A tryptophan on a target loop, touched by two different helices of the binder, is the landmark of this site. The target is an SDR family NAD(P)-dependent oxidoreductase from Cellvibrionales, and the binder is a 76-residue, three-helix miniprotein. All structures and binding outcomes here are computed predictions, and none comes from an assay.

The target sequence is: MLDNSGNAIVLGAGGAIGQAIVKNLLEDQRIAQVVAVSRSSAKIQHPRLNWIQTQYDETSMAGVTESLSDLSGSFVKVSICHGILHDDHMFPEKRMEDMSVEMLQAIFHANTVVPSLWLKLLRKILTGPNPCKVACFSARVGSTGDNRLGGWYSYRASKAALNSLMKTFSIEYARRAKNVKLIAFHPGTVNSAMSKPFHATVPEGKLFEPDFVAECLSEVMDKMHVDGQLSYVDYAGKPIPW

The starting binder is: HRMTEQELDDLFFKIWDRMKARLKATGKNTLADMFQTFYDIMQEEAKKLSPEQRKQFEKFVYEMMLPLLEAAYDGD

Modelled complex:
Amino acid sequence: MLDNSGNAIVLGAGGAIGQAIVKNLLEDQRIAQVVAVSRSSAKIQHPRLNWIQTQYDETSMAGVTESLSDLSGSFVKVSICHGILHDDHMFPEKRMEDMSVEMLQAIFHANTVVPSLWLKLLRKILTGPNPCKVACFSARVGSTGDNRLGGWYSYRASKAALNSLMKTFSIEYARRAKNVKLIAFHPGTVNSAMSKPFHATVPEGKLFEPDFVAECLSEVMDKMHVDGQLSYVDYAGKPIPW
Amino acid sequence: HRMTEQELDDLFFKIWDRMKARLKATGKNTLADMFQTFYDIMQEEAKKLSPEQRKQFEKFVYEMMLPLLEAAYDGD
């Protein structure tokens, strides 16, 4: 039954979580086409998949959204999976002296600016008659109310700023794209090779595979209702305090 | 005896500082290098603790490192 079918977009598709989300969507019979956007060349080949390689400057990103104009109003799920802690030449900040202009700017660009530019650029092609769920990967550390231990200056700030921008976007989307539900999504702790030495310290049942996170996201999106508000939730759909 | 919050914090930052020095000395600079180096130094320091203190400290380290662990996925 394709009359309730729609299309999906995965932005930041080149990483392990992004690829898992693409695969999850391709397995969903309700999804007609998946558009995957990445700085990387295609990681997955599939007849229902359109993989777009791009840089994340605003001109290139605008080109991507313009290329999707013929699909305007057809998108039912959008996942924005961008995020980094640092690049290869900067260390995470545990002391205030570790904070640098270079680190702060780089982390804000990746974690705040790029996702926000997508939200700005996507509105025109997401507006339509059918519900559209937009999840942007945020983090529990974006919650100022939950910050007990400090540290990680650029990362915490970048996610808090993203949450603030998403809230502001949600107010305008409620007027200009009434079919869109915005979700700030915290994926939990995901298994990666880089953090392997610490995996034994993660409490049992709290280290997630990318496929599990993709399933959690799918369930969260399916259960959410378009209500003109931003939901800030974890992988289980539980609210996170601001 | 149980460690105080200040003793736990001091030990964590001792390990953090040693990790940074070791990374600088070896020229290593990836996030994976940081995780491995911190863990190695943490294991060295944990040998100096009683079993109860080690359990307490390891829980504290997990809580302090949780934001980094949550951010340590292959992003794009």
């Amino acid at each position: 039954m394709l009359d309730n079918s729609g299309n999906a977009i995965v932005l930041g598709a080149g990483g392990a979580i992004g690829q898992a989300i693409v695969k999850n969507l391709l397995e969903d019979q309700r999804i007609a086409q998946v558009v995957a956007v990445s700085r990387s060349s295609a990681k997955i080949q599939h007849p229902r998949l359109n993989w777009i390689q791009t840089q994340y400057d605003e001109t290139s990103m605008a080109g991507v959204t313009e290329s999707l104009s013929d699909l305007s109003g057809s998108f039912v799920k959008v996942s924005i999976c961008h995020g980094i802690l640092h690049d290869d030449h900067m260390f995470p900040e545990k002391r205030m002296e570790d904070m640098s202009v270079e680190m702060l700017q780089a982390i804000f660009h990746a974690n705040t600016v790029v996702p926000s530019l997508w939200l700005k650029l996507l509105r025109k092609i997401l507006t339509g008659p059918n519900p559209c769920k937009v999840a942007c990967f945020s983090a529990r550390v974006g919650s100022t109310g939950d910050n007990r231990l400090g540290g990680w200056y650029s990362y915490r700030a970048s996610k808090a700023a993203l949450n603030s921008l998403m809230k502001t976007f949600s107010i305008e989307y409620a007027r200009r794209a009434k079919n869109v539900k915005l979700i700030a999504f915290h994926p939990g702790t995901v298994n990666s090779a880089m953090s392997k030495p610490f995996h034994a310290t993660v409490p049992e049942g709290k280290l997630f595979e990318p496929d599990f996170v993709a399933e959690c996201l799918s369930e969260v999106m399916d259960k959410m209702h378009v209500d003109g508000q931003l939901s800030y939730v974890d992988y289980a759909g539980k609210p996170i305090p601001w | 005896h149980r460690m105080t919050e200040q003793e736990l914090d001091d030990l964590f930052f001792k390990i953090w500082d040693r990790m940074k020095a070791r990374l600088k000395a070896t020229g290593k600079n990836t996030l994976a290098d940081m995780f491995q180096t911190f863990y190695d130094i943490m294991q060295e320091e944990a040998k100096k603790l009683s079993p109860e203190q080690r359990k307490q400290f390891e829980k504290f380290v997990y809580e302090m490192m949780l934001p980094l662990l949550e951010a340590a996925y292959d992003g794009d």

That tryptophan is the target's Trp152. At the start, binder helix 1 lies against it and the target's Lys94 and Arg95, while helix 2 covers target Met194, Pro197 and Phe198. Helix 3 passes Trp152 on its way to target Tyr155 and Ile17. Each trial mutates the template, meaning the best design so far, and is judged against it.

Trial 1 makes A71G in helix 3. Against the target, this form is predicted to perform better than the template. Binder Ala71 rests against target Tyr155, whereas Gly71 only grazes Tyr155 and Leu85. Nearby, binder Glu70 gains contact with target Gly188, and binder Asp74 loses a backbone hydrogen bond to target Ala16. Glycine usually destabilizes a helix, so the gain suggests that space is tight and shedding a methyl group helps the segment settle. A71G joins the template.

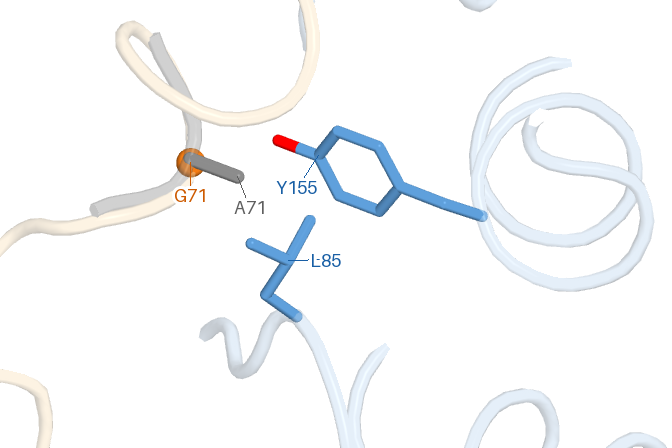
A71G beside target Leu85 and Tyr155, with the old side chain gray, the new one orange and target residues blue. Throughout, dashed lines are the polar contacts of just the one model drawn; only those that persist from model to model count as bonds in the text.

Trial 2 pairs K20R in helix 1 with L31Q in helix 2. For this pair, predicted binding is lower. Binder Arg20 keeps the lysine's salt bridge to target Asp98. Binder Leu31, however, nestles among target Leu85, His86, Pro92 and Met194, and Gln31 retains only Met194. A polar amide in this largely nonpolar pocket is the likelier culprit, though neither mutation is tested alone. Both are dropped.

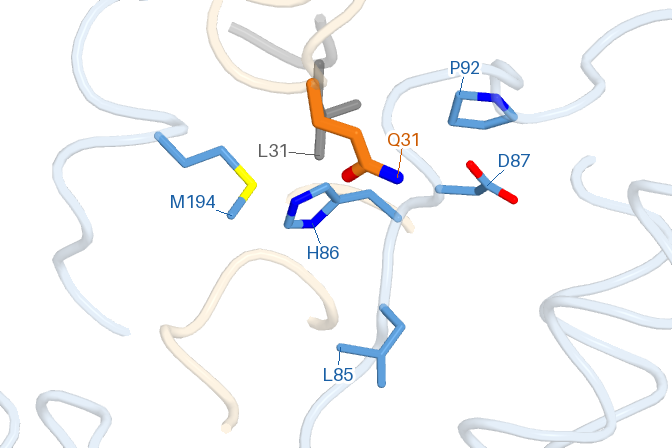
L31Q among target Leu85, His86, Pro92 and Met194.

Trial 3 introduces A72L in helix 3, which is predicted to make the binder looser than the template. Binder Ala72 touches target Met194 and hydrogen bonds through its backbone to target Ser192. Leu72 trades both for target Ile84, and binder Tyr39 and Leu69 lose contact with target Phe198. The larger side chain probably cannot fit without disturbing its neighbors, and the template stands.

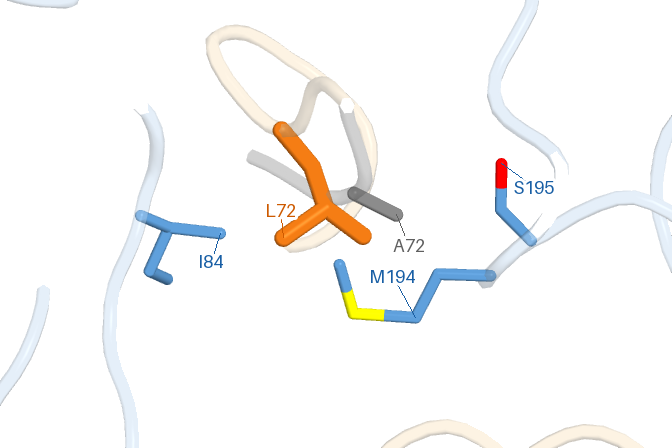
A72L with target Ile84, Met194 and Ser195.

Trial 4 places A72G at the same position. Carrying it, the binder underperforms the template in modelled binding. Gly72 also gives up target Ser192 and Met194, merely brushing Ile17 and Val190, while binder Tyr73 slips off target Ile17. Alanine stays. Since both a larger and a smaller residue fare worse, its methyl group appears well sized for this spot.

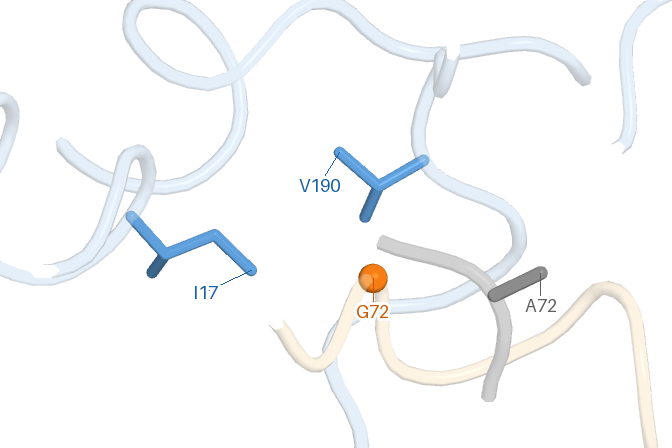
A72G near target Ile17 and Val190, with the old binder laid onto the new pose.

Trial 5 changes the binder by K14E, Y39K and M65F, one in each helix. What follows is a predicted impairment of binding. Binder position 14 has no lasting target contact either way, and Phe65 meets target Trp152 and Phe198 as methionine does. Binder Lys39 keeps the tyrosine's partners, target Pro197 and Phe198, and adds a hydrogen bond to the Pro197 backbone. Binder Leu69 leaves Phe198, but the contacts do not clearly explain the decline. None is kept.

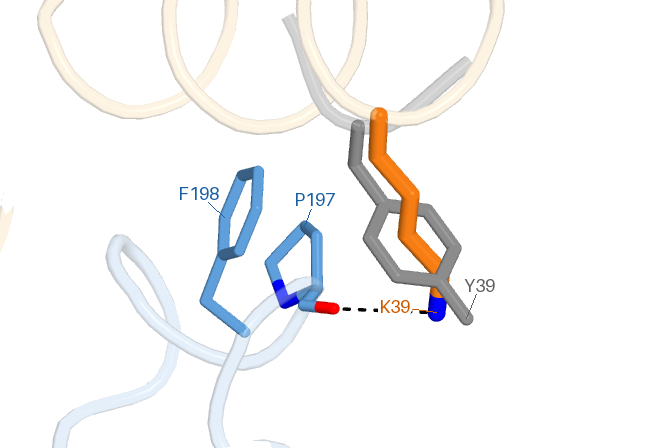
Y39K beside target Pro197 and Phe198.

Trial 6 combines E5V in helix 1 with L69M and E70Q in helix 3. This binder is predicted to underperform the template. Binder position 5 has no stable partner before or after. Binder Met69 abandons the leucine's contact with target Phe198 for Ser195, Val202 and a backbone hydrogen bond to Val190. Binder Gln70 hydrogen bonds to target Thr189, where Glu70 bonds to target His186. Either rearrangement could be costly, and the template is unchanged.

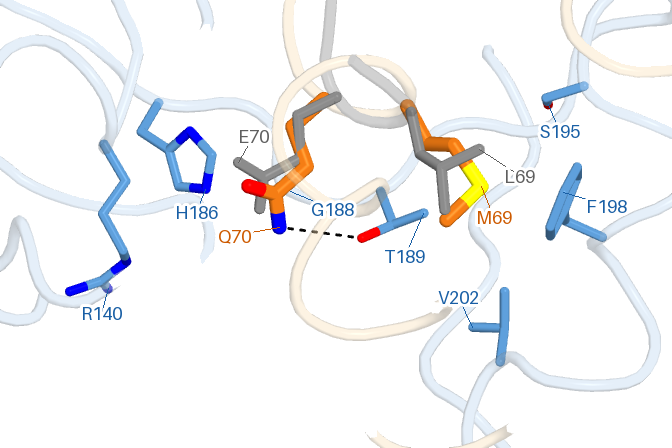
E70Q and L69M with target His186, Thr189, Ser195, Phe198 and Val202.

Trial 7 joins E70Q to W16L in helix 1. This form performs worse than the template in the prediction. Binder Trp16 spans target Lys94 and Trp152, while the smaller Leu16 meets Lys94 and Phe91 and leaves Trp152. This time binder Gln70 preserves the hydrogen bond to target His186. The lost aromatic contact may matter, as may the lost charge at position 70, which trial 6 shares. Neither mutation is retained.

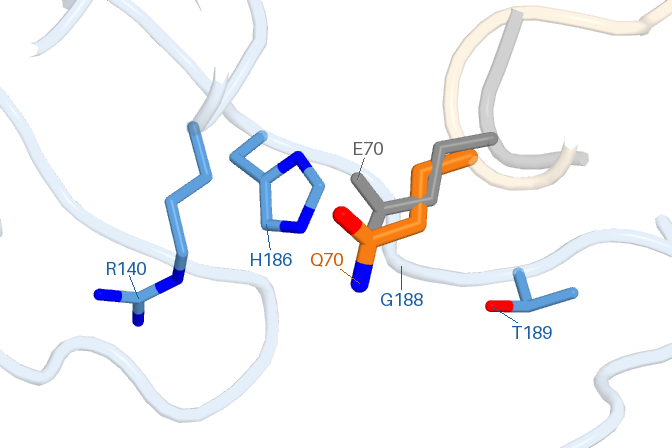
E70Q with target Arg140, His186, Gly188 and Thr189.

Trial 8 makes M42Q in helix 2 and D74E in helix 3. For these mutations, computed binding is higher. Binder Asp74 only skims target Gly15 and Ala16. Longer by a methylene, Glu74 lies against target Gly83, Ile84 and Tyr155, hydrogen bonds to Tyr155 and forms a salt bridge with Lys159. Binder position 42 goes from no steady contact to grazing target Phe198, so position 74 seems the larger contributor. Both enter the template.

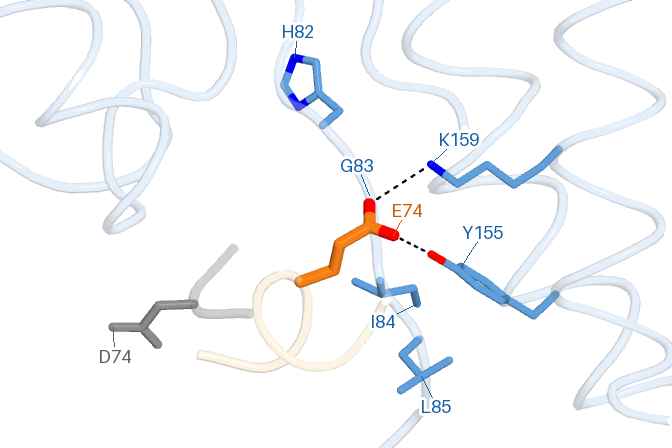
D74E with target Gly83, Ile84, Tyr155 and Lys159, the old binder laid onto the new pose.

Trial 9 introduces P67D in helix 3, which is expected to make a far looser binder than the template. Binder Pro67 sits against target Val141 and Trp152. Asp67 keeps Val141 and gains a salt bridge to target Arg156, but loses Trp152. The ion pair probably cannot repay the cost of stripping water from a carboxylate in nonpolar surroundings. Proline remains.

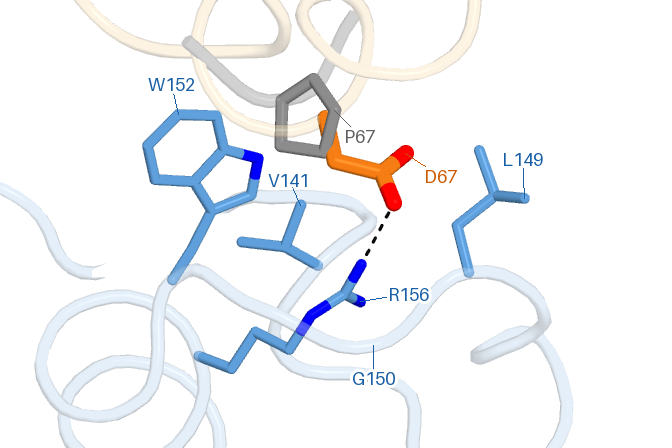
P67D among target Val141, Trp152 and Arg156.

Trial 10 tests E74H. The binder carrying it roughly matches the template in predicted binding. Binder His74 preserves the contacts with target Gly83, Ile84 and Tyr155, including the hydrogen bond, but lacks the salt bridge to Lys159. Binder Tyr73 picks up target Phe137. Filling this pocket may therefore matter more than bringing a negative charge to it. The template keeps Glu74.

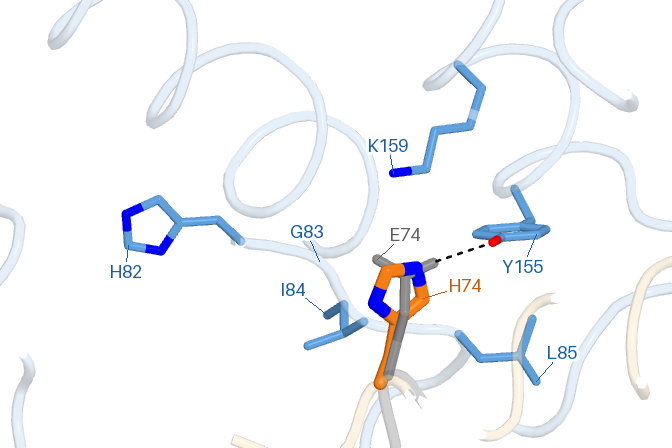
E74H with target Gly83, Ile84, Tyr155 and Lys159.

Trial 11 alters the binder by N29Q, in the loop after helix 1, and L68Y in helix 3. The computed result is a severe impairment of binding. Binder position 29 touches the target only lightly in either form. Binder Leu68 fits against target Leu85, Pro92 and Trp152, whereas Tyr68 meets Trp152 and Ser195. The whole binder shifts, and its Trp16 parts from target Trp152. The tyrosine ring is plausibly too bulky here, and the pair is discarded.

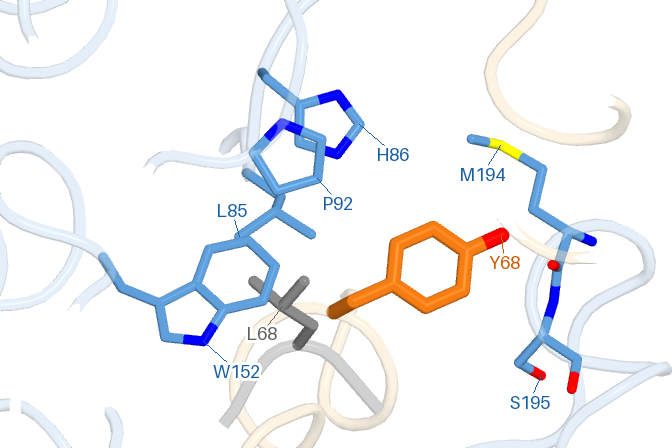
L68Y among target Leu85, Pro92, Trp152 and Ser195.

Trial 12 brings F12N and K20L to helix 1 and F38L to helix 2. This binder is predicted to outbind the template. Binder Asn12 retains little of the phenylalanine's contact with target Lys94, binder Leu20 gives up the salt bridge to target Asp98, and binder Leu38 still meets target Phe198. These local changes do not explain the gain. It may arise elsewhere, as binder Glu5 now pairs with target Arg148 and binder Gln42 settles onto Phe198. All three mutations carry forward.

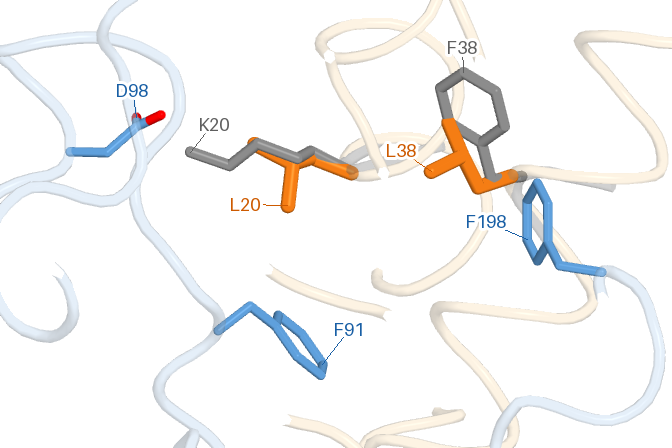
K20L and F38L with target Phe91, Asp98 and Phe198.

Trial 13 pairs F13N in helix 1 with E74L. Against the target, this form is computed to perform better than the template. Binder Phe13 leans on target Lys94 and Arg95, and Asn13 keeps Arg95 while hydrogen bonding to Lys94, a natural role for an amide on a charged surface. Binder Leu74 holds target Gly83, Ile84 and Tyr155 without the glutamate's hydrogen bond or salt bridge. This again suggests that shape counts most in that pocket, although the credit cannot be divided. Both are adopted.

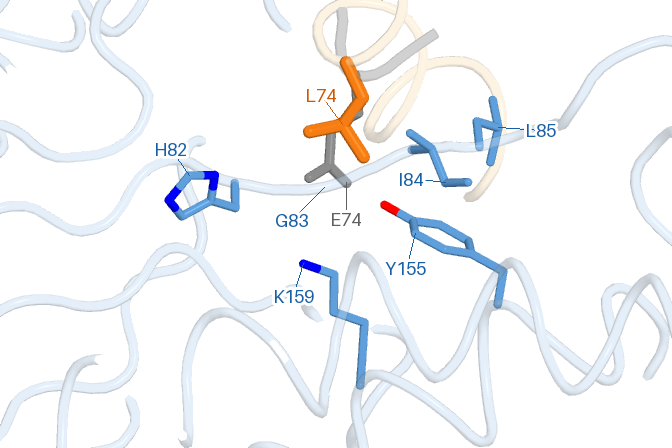
E74L with target Gly83, Ile84, Tyr155 and Lys159.

Trial 14 makes F35Y in helix 2 and G71H in helix 3. For this pair, predicted binding is much lower. Binder Tyr35 has the phenylalanine's partners, target Met194, Ser195 and Phe198, but adds a hydroxyl that may be awkward to bury. Binder His71 presses on target Tyr155, which glycine hardly reaches. Crowding there would agree with trial 1, though either mutation could contribute. The template stands.

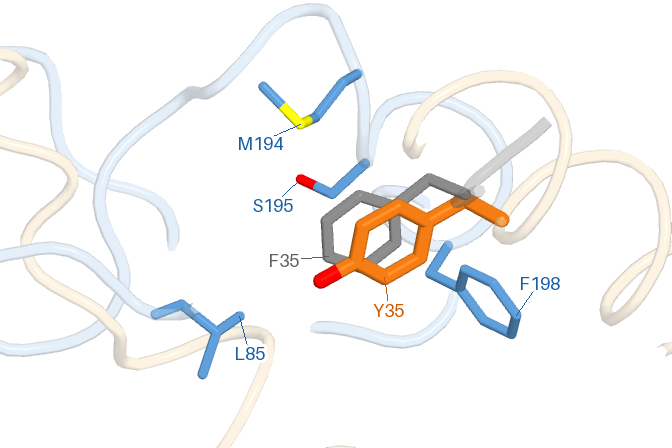
F35Y among target Leu85, Met194, Ser195 and Phe198.

Trial 15 combines T30Y, in the loop before helix 2, with A32L in that helix. Together they are expected to make a much looser binder than the template. Binder position 30 stays at the fringe near target Phe91, and Leu32 touches target Met194 as alanine does. Binder Asn29 loses its backbone hydrogen bond to target His86, and binder Leu20 leaves Phe91. Added bulk may distort this turn, but the contacts hardly account for so large a fall. Neither is kept.

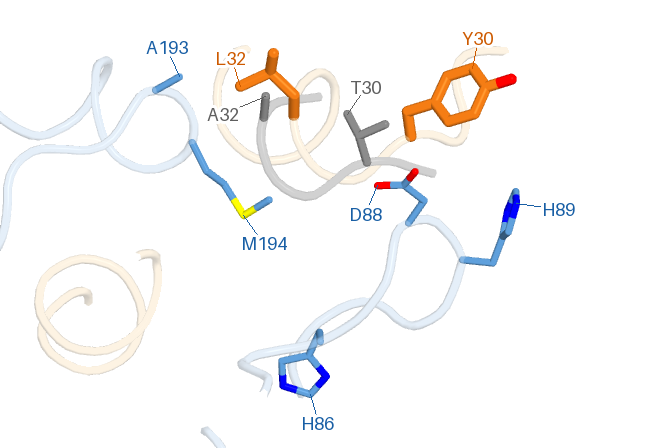
A32L and T30Y with target His86, Asp88, His89 and Met194.

Trial 16 introduces E5Q in helix 1 and Y39I in helix 2. Carrying them, the binder falls far short of the template in modelled binding. Neutral Gln5 in the binder loses the salt bridge to target Arg148. Binder Ile39 still meets target Pro197 and Phe198, though with a branched chain in place of a flat ring. The binder shifts position, and its Asp9 loses a salt bridge to target Lys94. Either mutation might trigger the movement, and both are dropped.

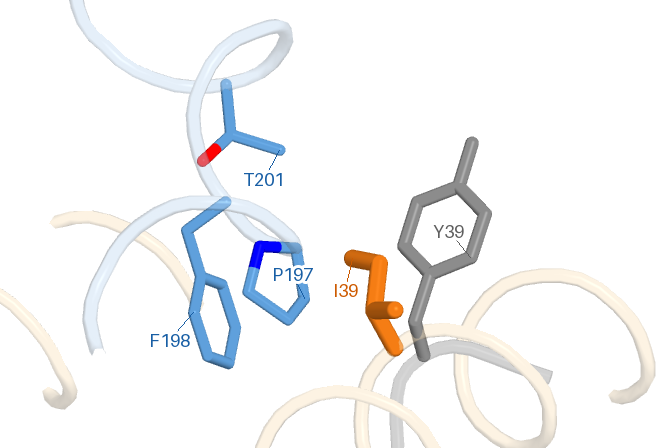
Y39I beside target Pro197, Phe198 and Thr201.

The best design overall comes from trial 13 and differs from the start by F12N, F13N, K20L, F38L, M42Q, A71G and D74L. It is predicted to bind far better than the starting binder, with a confidently modelled interface.

Its sequence is: HRMTEQELDDLNNKIWDRMLARLKATGKNTLADMFQTLYDIQQEEAKKLSPEQRKQFEKFVYEMMLPLLEGAYLGD

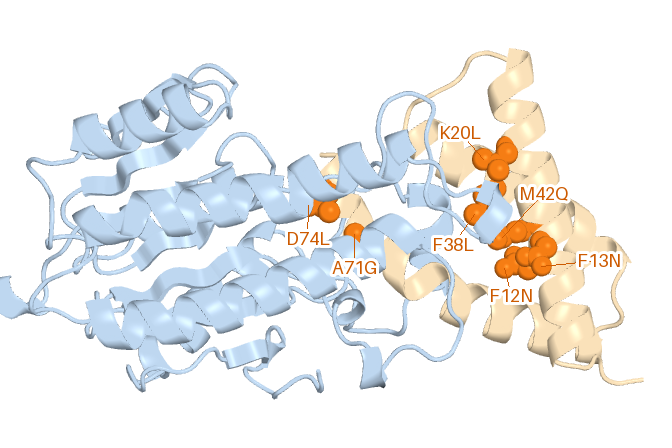
The final complex, with the target pale blue, the binder pale orange and side chains that differ from the start as orange spheres.

The predictions favor a nonpolar core in which binder Trp16, Met64, Pro67 and Leu68 surround target Trp152, binder Leu31 lies by target Leu85 and Met194, and binder Phe35, Leu38, Tyr39 and Leu69 cover target Phe198. In helix 3 they favor glycine at 71, alanine at 72 and a side chain at 74 that reaches target Ile84 and Tyr155, with no charge required. The favored polar contacts link binder Glu5 to target Arg148, binder Asp9 and Asn13 to target Lys94, and binder Glu70 to target His186.

They disfavor aspartate at binder position 67 and either leucine or glycine at 72. With less certainty, because the mutations come in groups, they also disfavor a polar residue at 31, removing the charge at 5 or 70, losing the aromatic ring at 16 or 39, and extra bulk at 30, 32, 35, 68 or 71.